Student: How does a binder grip a site where nonpolar side chains lie among acidic ones, mostly on loops? That is the problem posed by this bacterial cupin type-1 domain-containing protein.

The target: MAKHDKCVIDPASSPVWEAPDGSRTVSPLIGPDECGANEMVTGLWILRPGHQSEPDIHPDAAEIYYVVSGEGKLLLDDEEYTVKEGMTVYIPQGVVHQTFNTGESDLGYYFIFAPPPGGPPRQEAESWNKIQ

The starting minibinder, our first template: MQRFEVPVLPNYLVIDLEESEDKEPDAISYVYVFVKPMSDPGAEPRFLREAPLDREAFLAFKQRLEDRMAR

A model of the two together, with the target as the first chain:
């Protein structure tokens, strides 16, 4: 029986990268570089209070958020939605999205991309600061 | 290459479409995504991602973008 040692991941052992302006962090957890997965990439993403993500669009991947903590607003195309701990979000391929932390604590997503999007991850492309 | 500027206050998503000259279904075209603030329209857009797409996916994305810009 094959051993699945790389299939159970403790986030405390994973890197954490912070955006240059300190607004948000990302921790890649599952993907080709992390554990050899080719079907999806996942990670933890934190947005600090009073901050917002940049607007984004993924032409080659769908995205899911599970809200692990906090509350905020999510823009999907031209529509705003309240998100809070325990909610799940589906972002279809090609939908414009942006998150705003309107709460007083960190807003956290467990994100999933499927299939893995092309190109380097943003923390590499933008030289984010490794803080873990 | 064809460029679209999608307003998402207070920014633009700047999207470049690089369609392959090869019309085979598996030919790869590219979408490049940037962001720039509306407050500085002369700013160099900051690169976010590139996405390689086969022909069907590229044409679908292009159509979706054109429909959005026509609203």
């Amino acid at each position: 029986m094959a051993k699945h040692d790389k299939c159970v991941i403790d986030p405390a052992s994973s890197p954490v990268w912070e955006a240059p302006d300190g607004s948000r962090t990302v921790s890649p957890l599952i993907g080709p570089d992390e554990c050899g997965a080719n079907e999806m990439v996942t990670g933890l993403w934190i947005l600090r209070p009073g901050h917002q993500s940049e607007p984004d669009i993924h032409p080659d991947a769908a995205e899911i958020y599970y809200v692990v903590s906090g509350e905020g607003k999510l823009l999907l195309d031209d529509e705003e939605y309240t998100v809070k701990e325990g909610m799940t979000v589906y972002i279809p391929q090609g939908v414009v999205h942006q998150t705003f932390n309107t709460g007083e604590s960190d807003l956290g997503y467990y994100f999933i991309f499927a299939p893995p999007p092309g190109g380097p991850p943003r923390q590499e492309a933008e030289s984010w600061n490794k803080i873990q | 290459m064809q460029r679209f500027e999608v307003p998402v206050l207070p920014n633009y998503l700047v999207i470049d479409l690089e369609e392959s000259e090869d019309k085979e279904p598996d030919a790869i075209s590219y979408v490049y995504v940037f962001v720039k603030p509306m407050s500085d329209p002369g700013a160099e857009p900051r690169f976010l991602r590139e996405a390689p797409l086969d022909r069907e996916a590229f044409l679908a994305f292009k159509q979706r973008l054109e429909d959005r810009m026509a609203r």

Tutor: Bear in mind that every structure and binding outcome here is computed by a prediction model, not measured. Each design is compared with the template, the best so far.

Student: Binder E50, on strand 4, grazes target G118 and G119. Is E50N likely to gain or lose affinity?

Tutor: Neither; predicted affinity holds. Asparagine skims the same glycines and target D60, so this charge seems to matter little. The template stays.

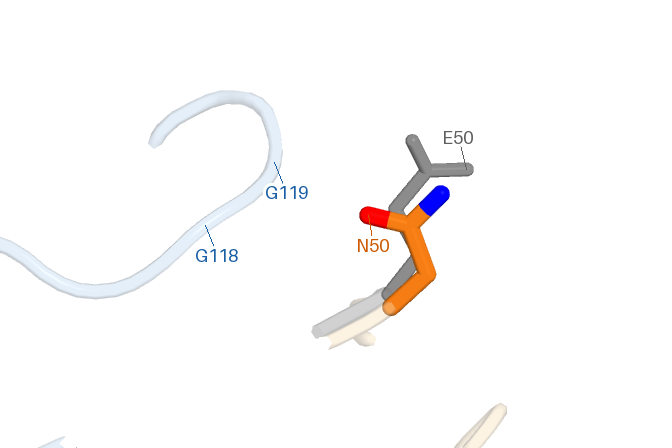
E50N near target G118 and G119, with the old side chain gray, the new one orange and target residues blue. Each close-up shows one of several predicted models, with close polar atoms joined by dashes; the text counts only contacts that most of the models share.

Student: Binder A51 rests on target P59 and D60, while binder R55 has no steady partner. Does A51Y/R55K disrupt association?

Tutor: Yes, severely, in the prediction. Tyrosine hydrogen-bonds to target H58 and the I57 backbone, and binder R49 loses those very bonds. The ring may displace that arginine, though the edits aren't separated.

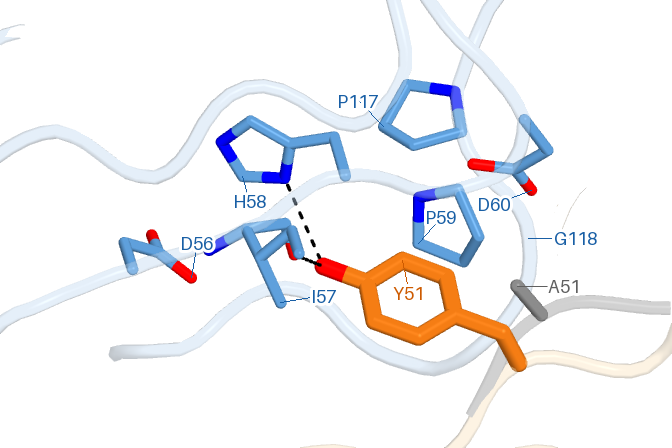
A51Y beside target D56 through D60.

Student: Binder L48 lightly brushes the target around E54 and R122. True or false: L48E/A51Y would favor binding.

Tutor: False; predicted binding is far worse, with no reliable placement of the binder. Tyrosine is again a suspect, but the glutamate could also be repelled by the target's acids.

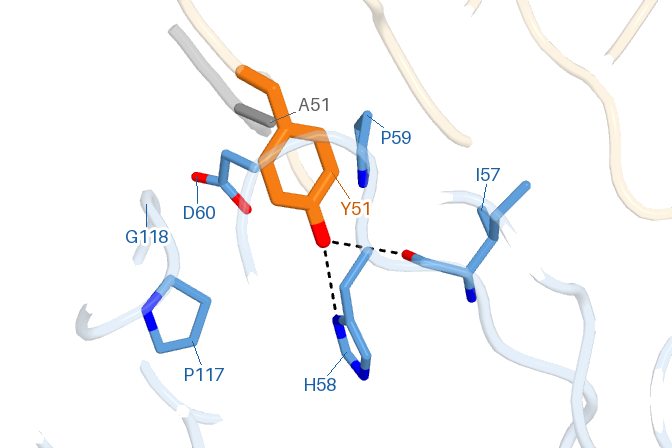
A51Y near target I57 through D60, P117 and G118.

Student: Binder V31, on strand 3, touches target P59. Is V31M likely to strengthen binding?

Tutor: No, it is predicted to weaken it. Methionine still meets P59 and some contacts appear elsewhere, but binder V33, R46 and A51 lose target I57, E126 and P59, respectively. The longer chain probably shifts the sheet's fit.

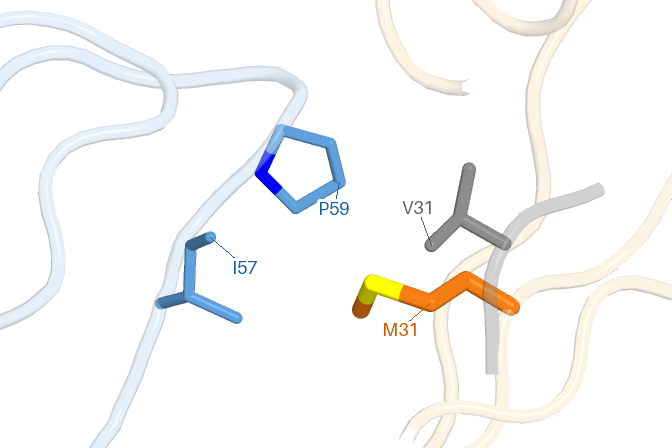
V31M with target I57 and P59.

Student: Binder L9, in a loop, just reaches target Q98. Would L9V bind better or worse than the template?

Tutor: Better, by prediction, and it becomes the template. Valine has no steady target contact in this model, so the contacts don't explain the gain.

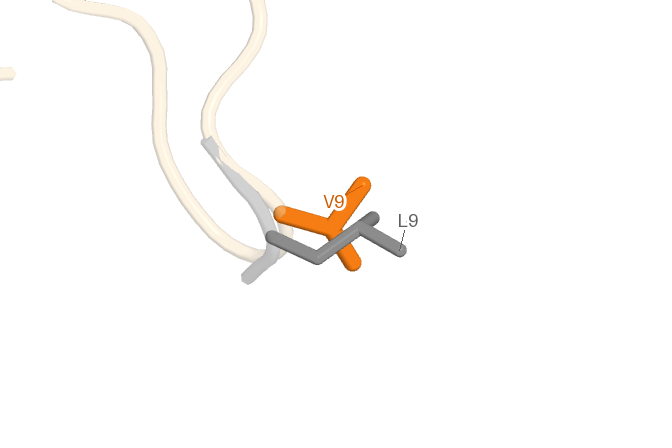
L9V, with no target residue close enough to draw.

Student: Binder L13 covers target P55, D56, I57 and V96; binder F61 covers target I57, P59 and G94; binder R68 pairs with target D77 and D78 and touches V96. Does L13K/F61W/R68Q improve or worsen binding?

Tutor: It greatly worsens predicted binding, leaving no trustworthy arrangement. Burying a charge, enlarging the ring and removing salt bridges could each contribute.

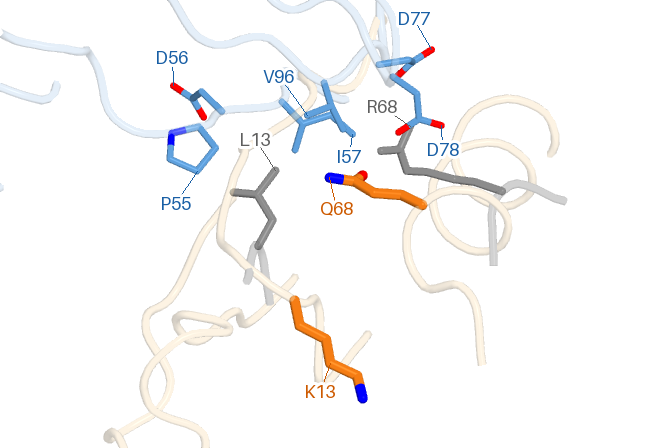
L13K and R68Q laid onto the template's pose, near target P55, I57, D77, D78 and V96.

Student: On strand 4, binder R46 forms salt bridges with target E54 and E126, and binder P52 skims target D60 and G118. Should R46K/P52E gain or lose affinity?

Tutor: It is expected to gain, and both edits enter the template. Lysine keeps both bridges and also lies against those glutamates, while binder E52 only grazes target D60. Binder R64 loses its bonds to target D77 and G94. Lysine may fit more snugly, or removing proline may help the strand.

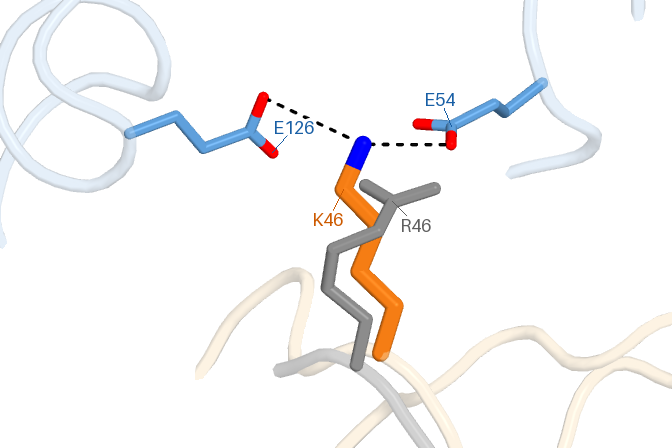
R46K with target E54 and E126.

Student: Binder R64, on the helix, now just leans on target G94. Does R64K disrupt association?

Tutor: No, modelled association is about the same. Lysine keeps that contact and hydrogen-bonds to the target's Q93 backbone, so either long cation seems to serve. The template keeps arginine.

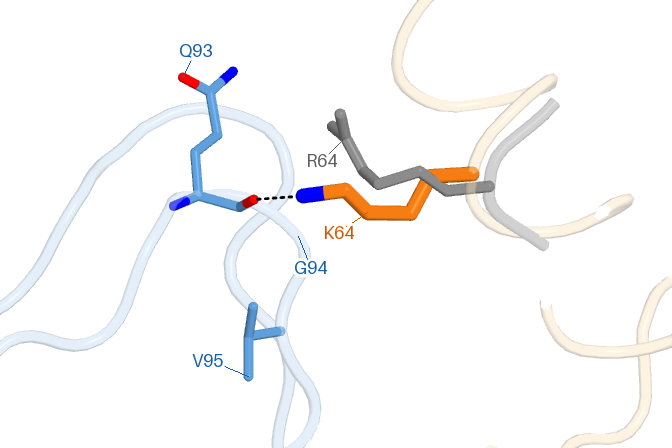
R64K beside target Q93, G94 and V95.

Student: Binder P10 has no steady partner, binder A51 meets target P59 and D60, and binder R68 bridges target D77 and D78. True or false: P10E/A51S/R68Y would favor binding.

Tutor: True, as predicted, and this becomes the template. Glutamate brushes target Q52, serine keeps alanine's contacts, and tyrosine rests against target D77, while binder R49 stops leaning on target H58. The salt bridges at 68 appear dispensable here, but no single edit can take the credit.

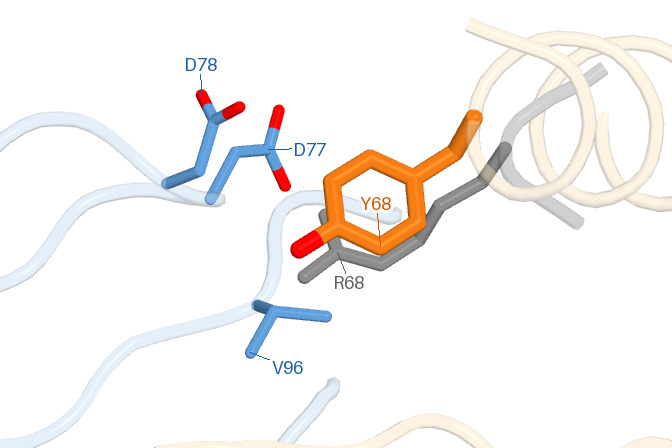
R68Y with target D77, D78 and V96.

Student: Binder R49 bonds to target D56 and the I57 backbone, binder L53 lies on target P59 and D60, and binder F61 on target I57, P59 and G94. Is R49S/L53F/F61I likely to strengthen binding?

Tutor: No, predicted binding is much weaker. Binder F53 keeps leucine's contacts, but serine has no steady partner and isoleucine hardly reaches target P59. Losing both a polar anchor and aromatic cover is the likely cost.

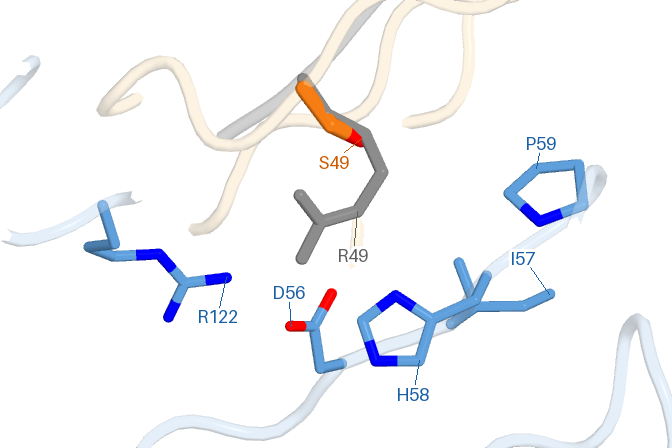
R49S near target D56 through P59 and R122.

Student: In this template, binder V9 touches target F100. Would V9H/L53F bind better or worse?

Tutor: Far worse, the model predicts. Both residues keep their partners, and binder S51 gains a hydrogen bond to target D60, so the contacts offer no explanation. L53F appears in both this design and the previous one, but never alone.

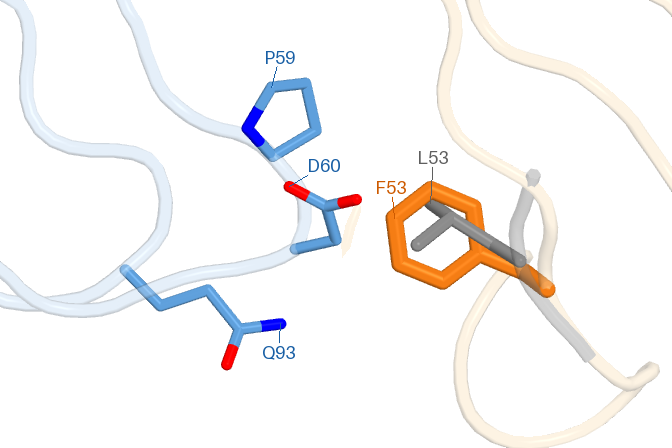
L53F with target P59, D60 and Q93.

Student: Binder N11, on strand 2, sits against target P55. Can you tell me whether N11L improves or worsens binding?

Tutor: It worsens predicted binding sharply. Leucine still touches P55, and binder K46 merely loses its packing against target E54. Those contacts explain little; perhaps asparagine supports the backbone shape where the loop enters the strand.

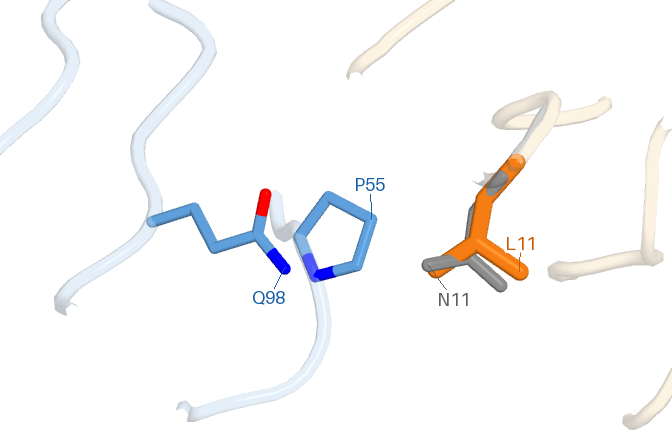
N11L beside target P55 and Q98.

Student: Binder K46 pairs with target E54 and E126, and binder F61 still covers target I57, P59 and G94. Is K46A/F61H likely to gain or lose affinity?

Tutor: A large loss is predicted. Alanine reaches neither glutamate, and histidine retains only P59. Lost charge pairing and poorer nonpolar cover may both matter.

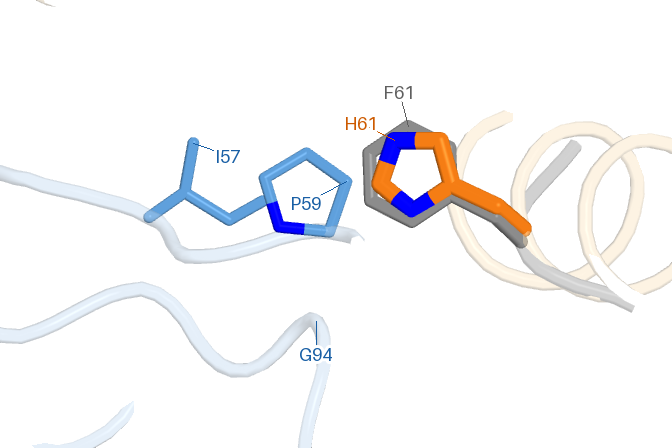
F61H with target I57, P59 and G94.

Student: Binder V8, on strand 1, contacts target P55 and V96, and binder R49 holds target D56 and I57. Does V8R/R49N disrupt association?

Tutor: Yes, heavily, as modelled. Arginine keeps valine's partners and adds bonds to target D78 and the D77 backbone. Asparagine hydrogen-bonds to target D56 and the I57 backbone but cannot form a salt bridge. The new bonds apparently fail to offset that loss, or the cost of placing a charge on a nonpolar patch.

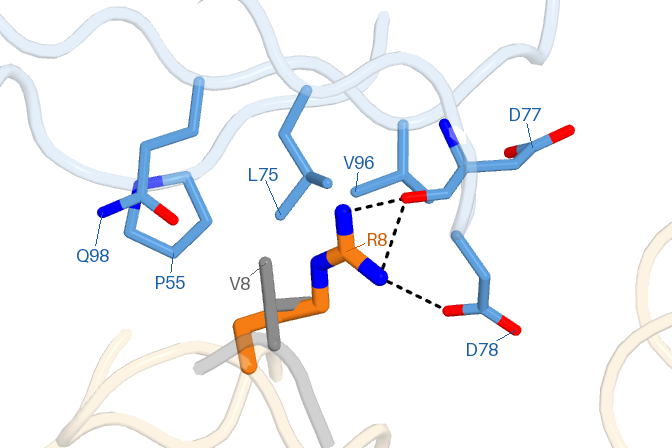
V8R near target P55, D77, D78 and V96.

Student: Binder I15, on strand 2, presses against target I57. True or false: I15Q would favor binding.

Tutor: False; it is predicted to disfavor binding strongly, and no dependable complex emerges. As the only edit, it suggests that this spot needs hydrocarbon against I57 rather than an amide that must shed water.

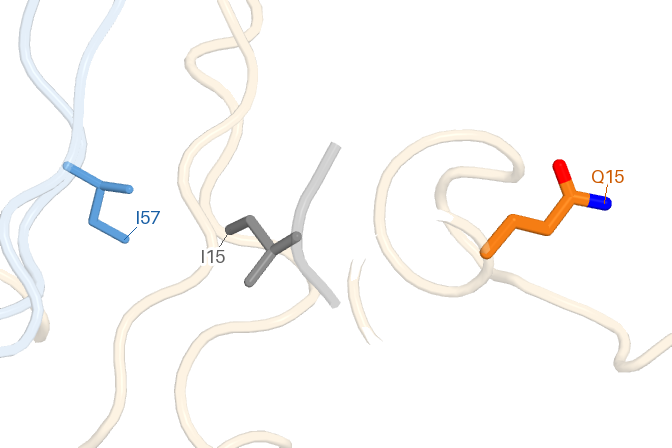
I15Q laid onto the template's pose, beside target I57.

Student: In this template, binder R64 again bonds to target D77 and the G94 backbone, and rests on G94 and V95. Binder V8 remains on target P55 and V96. Is V8I/R64H likely to strengthen binding?

Tutor: No, computed binding is far weaker. Isoleucine additionally reaches target L75. Histidine hydrogen-bonds to target D77 and G94 but gives up the salt bridge and packing. That loss, or crowding at binder position 8, could be responsible.

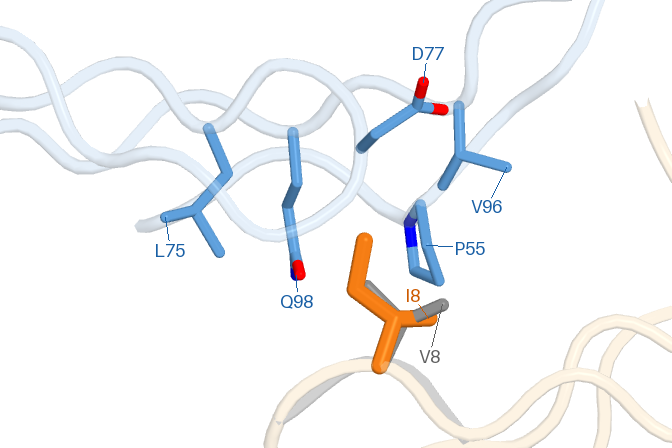
V8I near target P55, L75 and V96.

Student: Binder E5, on strand 1, has no lasting target contact, and binder E10 grazes target Q52. Would E5K/E10P bind better or worse?

Tutor: Far worse by prediction, with no convincing docked position. Earlier templates tolerate proline at 10, which casts suspicion on E5K or the combination, but the contacts give no reason.

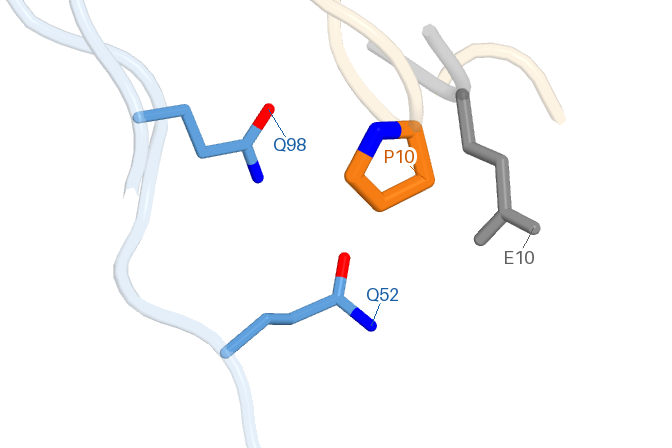
E10P laid onto the template's pose, near target Q52 and Q98.

Student: Which design is best overall?

Tutor: The one carrying L9V/P10E/R46K/A51S/P52E/R68Y. It is predicted to bind far better than the start, with a confidently modelled interface.

Its sequence: MQRFEVPVVENYLVIDLEESEDKEPDAISYVYVFVKPMSDPGAEPKFLRESELDREAFLAFKQRLEDYMAR

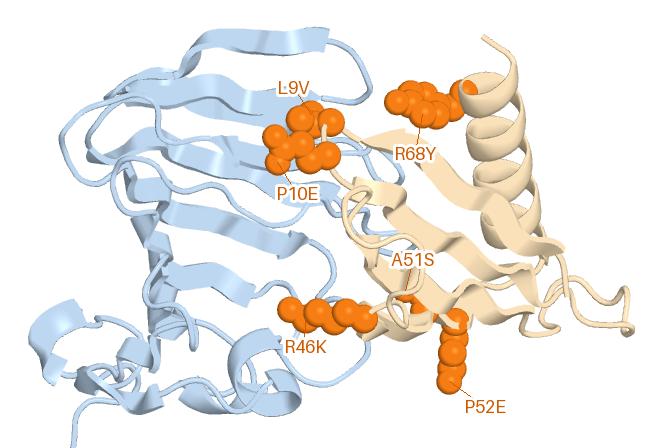
The final complex, with the target pale blue, the binder pale orange and side chains that differ from the start as orange spheres.

Student: So what does this target want from a binder?

Tutor: The predictions favor nonpolar cover over target P55, I57, P59 and V96, supplied by binder V8, L13, I15, V31, V33, V35, L53 and F61. Around that patch, they favor long cations facing acids: binder K46 at target E54 and E126, binder R49 at target D56, binder R64 at target D77, and binder R71 at target D78. Elsewhere on the binder, they favor valine at 9 and asparagine at 11, and accept a small residue at 51 and tyrosine at 68.

Single edits argue against glutamine at 15, methionine at 31 and leucine at 11. Combined edits warn, less specifically, against rings at 51 or 53, charges within the nonpolar patch, replacing F61, and removing the positive charge at 46, 49 or 64.